Our target is a plasmid pRiA4b ORF-3 family protein from an ANME-2 cluster archaeon. The site is a patch of loops, rich in acidic side chains, with a tryptophan, a phenylalanine and a leucine among them.

Here is the target: MEDEKVYMFKAALKHRKKSWFHIEIMGNQTLGDFDYIMREAFNHDIWDHLSEFFSGRAWKSKGYGEIDPDGGGSGSKKLIYQLALSEGDKLEYVYDFGDDIQHVITLESIAEPENEVEYPRIISRNKTR

And here is the starting design, a helical minibinder of 63 residues: SFRERLGFMPAETLKRLTKSLARQGKTEKAVIVLQYLRETGLITEEEYRELKAFIEFQAALHQ

Backbone model:
Amino acid sequence: MEDEKVYMFKAALKHRKKSWFHIEIMGNQTLGDFDYIMREAFNHDIWDHLSEFFSGRAWKSKGYGEIDPDGGGSGSKKLIYQLALSEGDKLEYVYDFGDDIQHVITLESIAEPENEVEYPRIISRNKTR
Amino acid sequence: SFRERLGFMPAETLKRLTKSLARQGKTEKAVIVLQYLRETGLITEEEYRELKAFIEFQAALHQ
């Protein structure tokens, strides 16, 4: 079942694509959970600032709803599997609606979860440049 | 631009953004969003007064 699968994303700063991470998250986890791990990966503020995931290009495609770290926002509780993504699909993510820090997210694989692993998690990063 | 991006946001998002910017100390941007909400008729006069008071309160905290 897609809700019990692990989605592996490559997430990169749009203006500095060498700054990237691989992030794994389960289909039954939320965009709020994804937002949290995105903020940790990129060293964004986890206590403030609004964010949003978009089905395509930021501010051009339909957004999934804003996410507020305080638990509010219309996008926070949407489930990963309900986005109905296929491998190769791209999303964009904005952190900080004032400063408009944009990221590109590519779904690279859907796989079975590993035993005794907690999700979401960061599994690799670009350590150079 | 910041102002152009506001057009992609529903009223509830804009109200939340107003408060978020104010809490961050980004008072000028918070005022821009509040003015947009009023000019486009997306909030009541009572909501305007409440958001304005919140912005003023947060600005005082950041002095």

Every structure and binding effect I describe is a computational prediction, not a measurement.

At the start, the binder's Arg5, Phe8 and Met9 gather around target Trp59. On helix 2, Thr13 hydrogen-bonds to target Glu66, Arg16 pairs with target Glu66 and Asp68, and Leu17 rests on target Leu50 and Phe97. Further along, Lys26 and Lys29 both reach target Asp99. Each round mutates the best design so far, which I'll call the current lead.

We begin with K26R/V31I/L42Q, which, per the model, probably enhances recognition of the target. In the loop after helix 2, Arg26 keeps the lysine's salt bridges to target Asp96 and Asp99. Its broad guanidinium group may span two carboxylates more comfortably. Positions 31 and 42 make no steady target contact, but could contribute indirectly. All three mutations carry forward.

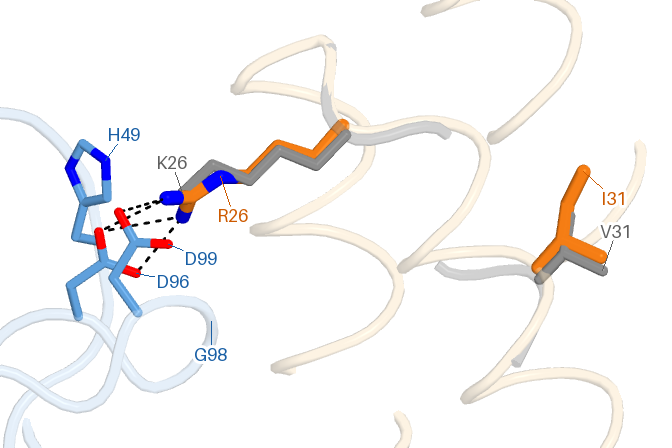
K26R and V31I with target His49, Asp96, Gly98 and Asp99, showing old side chains in gray, new ones in orange and target residues in blue. Here and below, any dashes link polar atoms that lie close in one sampled model; the description keeps to bonds found in a majority of the models.

Next is F2S/R5F/Q24N, and its predicted grip is far looser than before. The model cannot place it reliably, so we reason from the old contacts. Arg5, on helix 1, lay against target Trp59, paired with Asp100 and hydrogen-bonded to the Phe97 backbone. Phenylalanine can supply neither polar interaction, though shortening Phe2 and Gln24 may also matter.

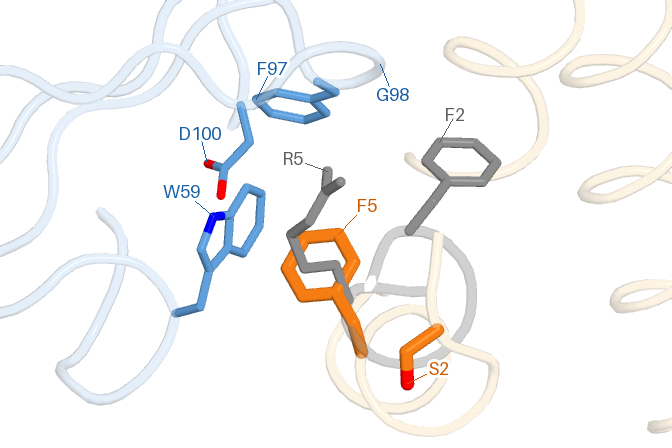
R5F and F2S laid onto the earlier pose, near target Trp59, Phe97 and Asp100.

With R5I/T13N, the binder likely ranks far below the current lead, and its position is uncertain. Isoleucine cannot replace Arg5's salt bridge, and asparagine may fit target Glu66 less neatly than Thr13 does. Either could be responsible.

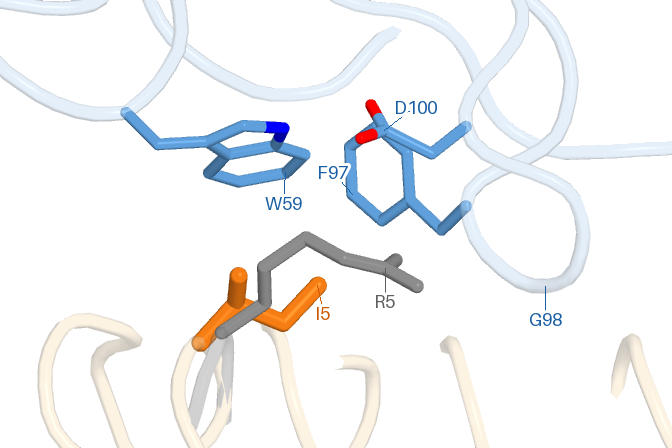
R5I laid onto the earlier pose, beside target Trp59, Phe97 and Asp100.

For S20G/R26Q, the interface is predicted to bind far worse, with no dependable structure. Glycine removes the side chain that touched target Leu50 and may loosen helix 2, while glutamine removes the charge facing target Asp96 and Asp99.

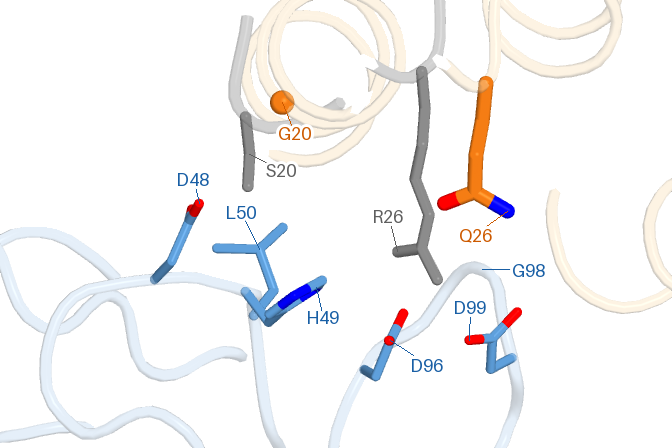
R26Q and S20G with target Leu50, Asp96 and Asp99.

Now take F8Y/R26K, which the model suggests impairs recognition. Phe8 rested on target Trp59, whereas the more polar tyrosine only grazes it. Lys26 keeps both salt bridges, but nearby Gln24 loses its contact with target Asp48. The cost may therefore lie in packing.

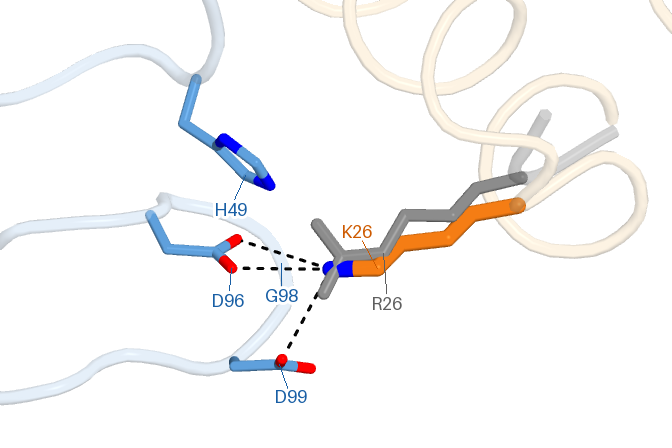
R26K beside target Asp96 and Asp99.

The F8Q/T13S variant's computed grip is much looser, and no clear binding arrangement emerges. Glutamine takes an aromatic partner away from target Trp59. Serine keeps a hydroxyl but lacks threonine's methyl group, which may help it sit against target Glu66.

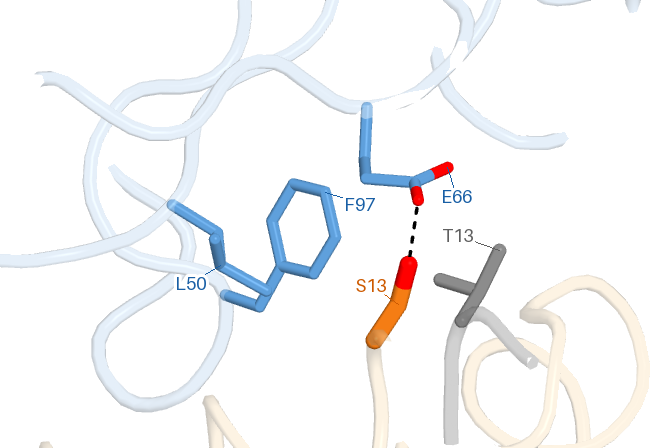
T13S with target Leu50, Glu66 and Phe97.

With T13K/R26K, we expect a binder well below the current lead. Its placement is unresolved. Lys26 has already appeared in well-defined complexes, so suspicion falls more on Lys13. Although its charge complements target Glu66, a long, flexible chain may not fit where threonine did.

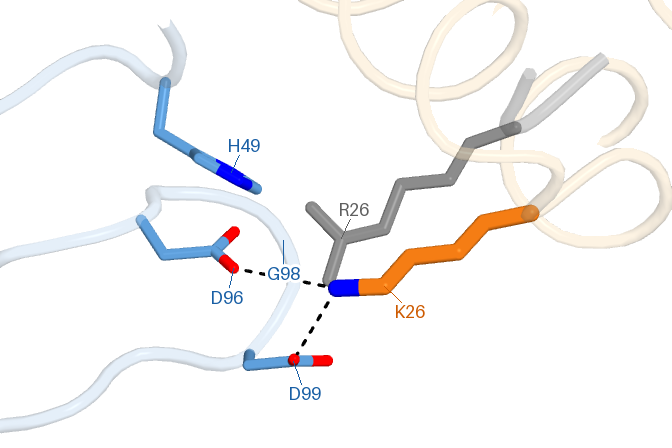
R26K with target His49, Asp96 and Asp99.

For F2M/R23K, the modelled interface binds worse. Met2 gives up the phenylalanine's contact with target Gly98. On helix 2, Lys23 pairs with target Asp70 where arginine paired with Asp68. Meanwhile the binder's Arg16 loses its own bridge to Asp70 and hydrogen-bonds to the backbone of target Gly71 and Gly72. Even conservative mutations can reshuffle a charge network.

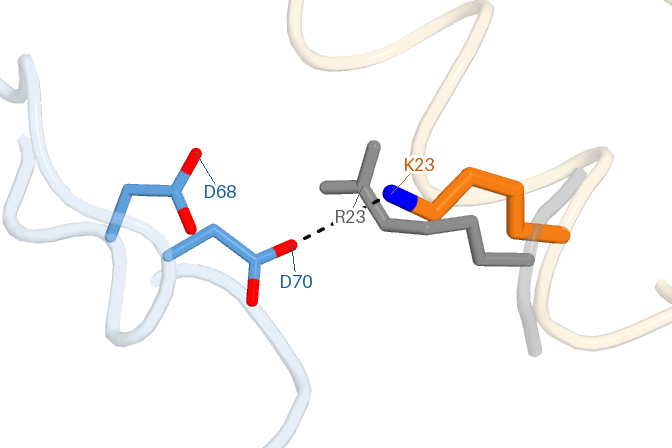
R23K beside target Asp68 and Asp70.

Per the model, R23Y/Q24D probably impairs recognition severely. Tyr23 trades the salt bridge to target Asp68 for packing against Asp48. Asp24 still touches target His49, but loses the hydrogen bond and brings a negative charge close to Asp48. Repulsion is a plausible culprit, and a new hydrogen bond from Arg26 to target His49 does not compensate.

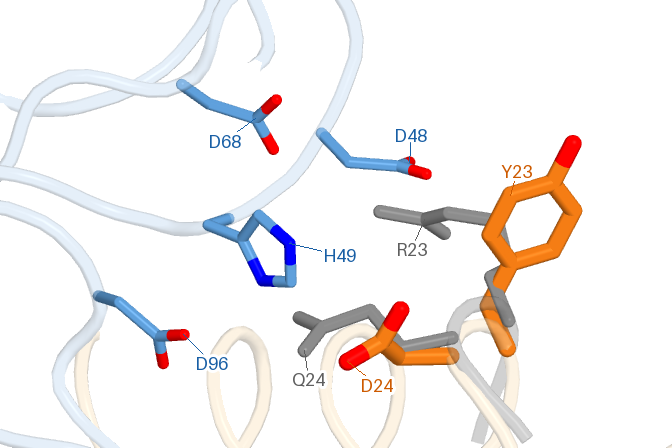
Q24D and R23Y with target Asp48, His49 and Asp68.

The F8Y/T13E/L17M variant's predicted hold is far weaker, with no trustworthy geometry. Glu13 would put one carboxylate beside another, target Glu66. Methionine replaces the branched leucine on target Leu50 and Phe97, and Tyr8 returns, so we have several possible causes.

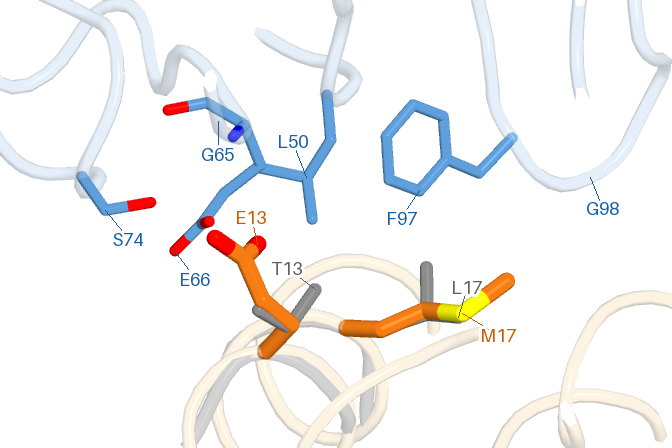
T13E and L17M laid onto the earlier pose, near target Leu50, Glu66 and Phe97.

With Q24T/F54Y, the binder is predicted to rank above the current lead. Thr24 loses glutamine's hydrogen bond but still nestles against target Asp48 and His49. Around it, Ser20 gains hydrogen bonds to target Asp48 and the His49 backbone, and Arg23 now pairs with that same aspartate. Perhaps the shorter side chain lets helix 2 settle against this loop. In exchange, Arg16 loses its bridge to target Glu66, and Lys29 its bridge to target Asp99. Tyr54, on helix 4, has no steady target contact, and its share is unknown. We keep both mutations.

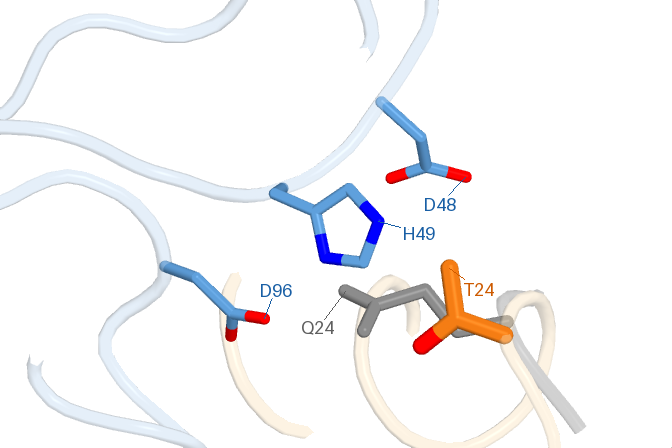
Q24T beside target Asp48, His49 and Asp96.

For T24R/R26E/Y54F, computed binding is far worse, and the complex is poorly defined. Arginine may crowd the space Thr24 occupied, while Glu26 would face target Asp96 and Asp99 with a like charge. We cannot separate these from the reversal at position 54.

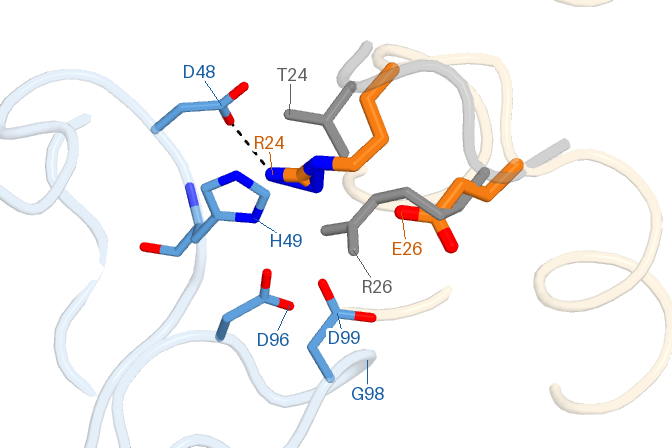
T24R and R26E with target Asp48, His49, Asp96 and Asp99.

According to the model, L21K/T24Y probably damages recognition badly. It finds no convincing placement. Leu21 only brushed target Gly98, so lysine might instead disturb the binder's own packing, and tyrosine may be too bulky beside target Asp48 and His49.

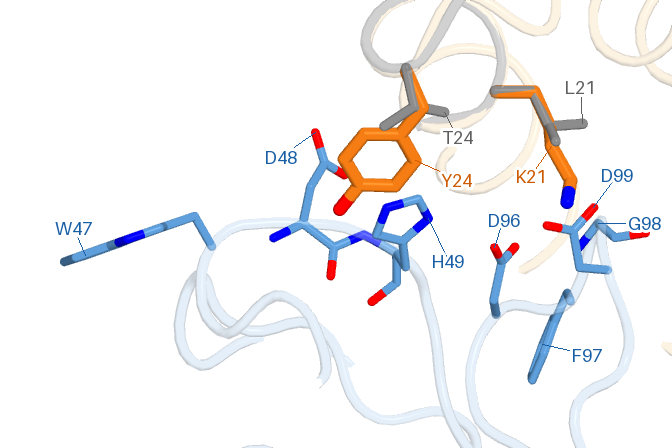
T24Y and L21K laid onto the earlier pose, near target Asp48, His49 and Gly98.

The L17F/T24A/R26K variant's modelled grip is much looser. Phe17 keeps leucine's partners and adds target Gly98, but Ala24 scarcely reaches target His49. Lys26 loses arginine's hydrogen bond and salt bridges, merely skimming target Asp99. Ser20's hydrogen bonds disappear too, and Arg23 swings from target Asp48 back to Asp68. Extra packing apparently cannot replace that polar network.

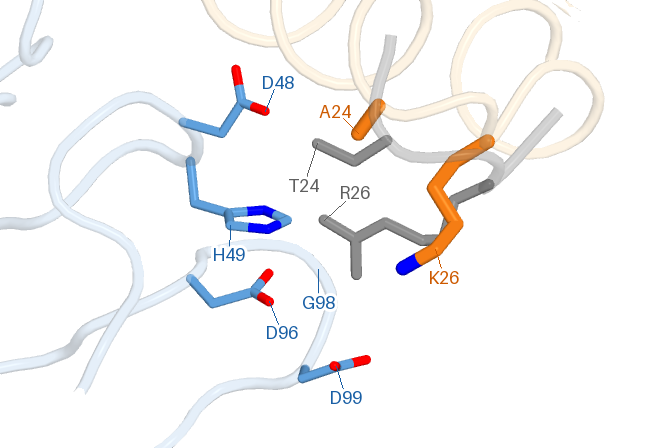
R26K and T24A with target Asp48, His49 and Asp99.

With F8M/Q58H, the prediction puts the binder above the current lead. By now Phe8 has no steady contact with the target, and Met8 restores packing against target Trp59. A flexible, nonpolar chain may adapt to the indole ring where a rigid one cannot. Position 58, on helix 4, makes no lasting contact either way, although an indirect contribution remains possible. Both mutations carry forward.

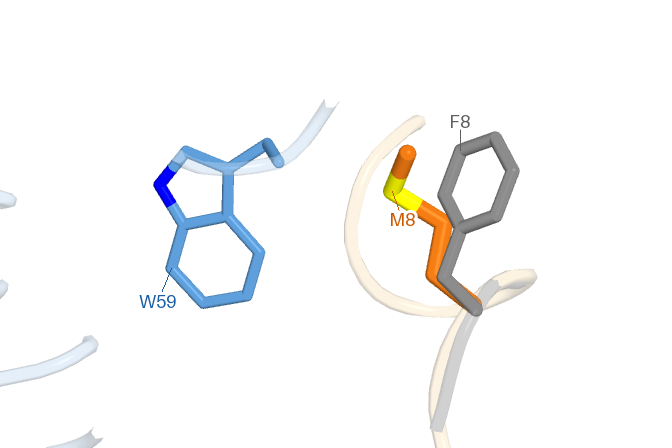
F8M beside target Trp59.

For F2S/R26V/K29V, the interface is expected to bind far worse, and we get no reliable structure. Valine side chains can reproduce neither Arg26's salt bridges nor Lys29's hydrogen bond to the backbone of target Gly98. Serine also removes Phe2's light touch on that same loop.

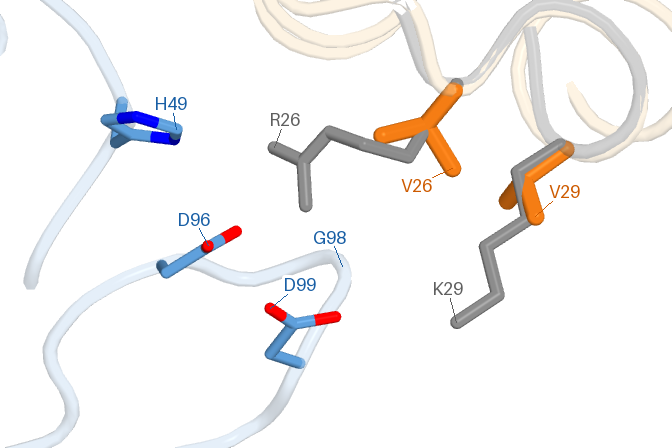
R26V and K29V laid onto the earlier pose, near target Asp96, Gly98 and Asp99.

Per the model, R26E/T27S probably impairs recognition. Glu26 loses the hydrogen bond to target His49 and puts a like charge near Asp96 and Asp99. Position 27 makes no steady contact, and Arg16 gains packing against target Asp68. Notice that the penalty is smaller than when Glu26 came with Arg24 and Phe54, which suggests those companions mattered.

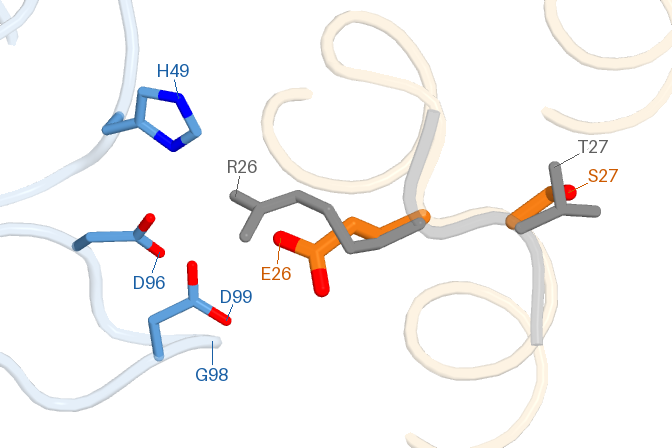
R26E and T27S with target His49, Asp96 and Asp99.

The L21M/R23L variant's predicted grip is far looser. Met21 only grazes target Phe97 and Gly98. Leu23 loses the salt bridge to target Asp48, and Ser20's hydrogen bonds go too, suggesting that these neighbors support one another. Arg16 regains its bridge to target Glu66, but that is not enough.

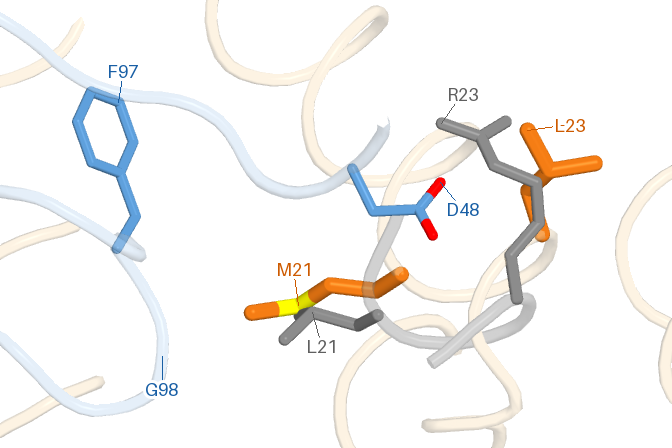
L21M and R23L with target Asp48, Phe97 and Gly98.

So the best design overall carries F8M/Q24T/K26R/V31I/L42Q/F54Y/Q58H. It is predicted to bind far better than the starting design, and its interface is modelled with confidence.

Here is its sequence: SFRERLGMMPAETLKRLTKSLARTGRTEKAIIVLQYLRETGQITEEEYRELKAYIEFHAALHQ

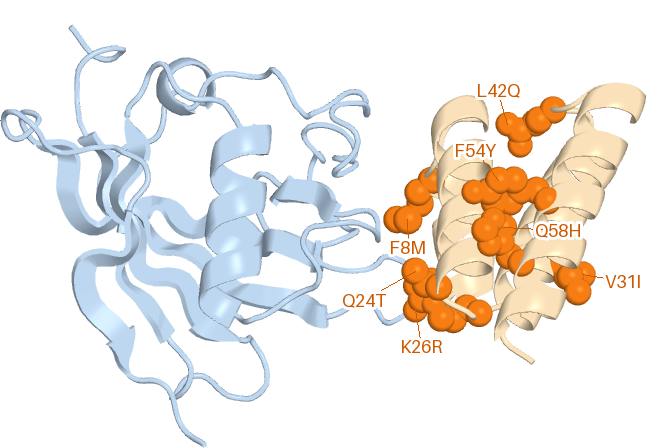
The final complex, with the target pale blue, the binder pale orange and side chains that differ from the start as orange spheres.

What does this target want? The predictions favor positive charges reaching into its acidic loops: Arg16 to target Asp68 and Asp70, Arg23 to target Asp48, and Arg26 to target Asp96 and Asp99. Arg5 and Lys29 add hydrogen bonds to the target's backbone. They also favor nonpolar side chains over the hydrophobic patch, with Met8 and Met9 on target Trp59, and Leu17 on target Leu50 and Phe97. Along helix 2, they favor compact hydroxyl-bearing residues: Thr13 at target Glu66, and Ser20 and Thr24 at target Asp48 and His49.

Because the mutations always came in groups, each individual preference is an inference. With that caution, the predictions argue against acidic residues at binder positions 13, 24 and 26, against bulky ones at 24, and against giving up the arginines at 5, 23 and 26.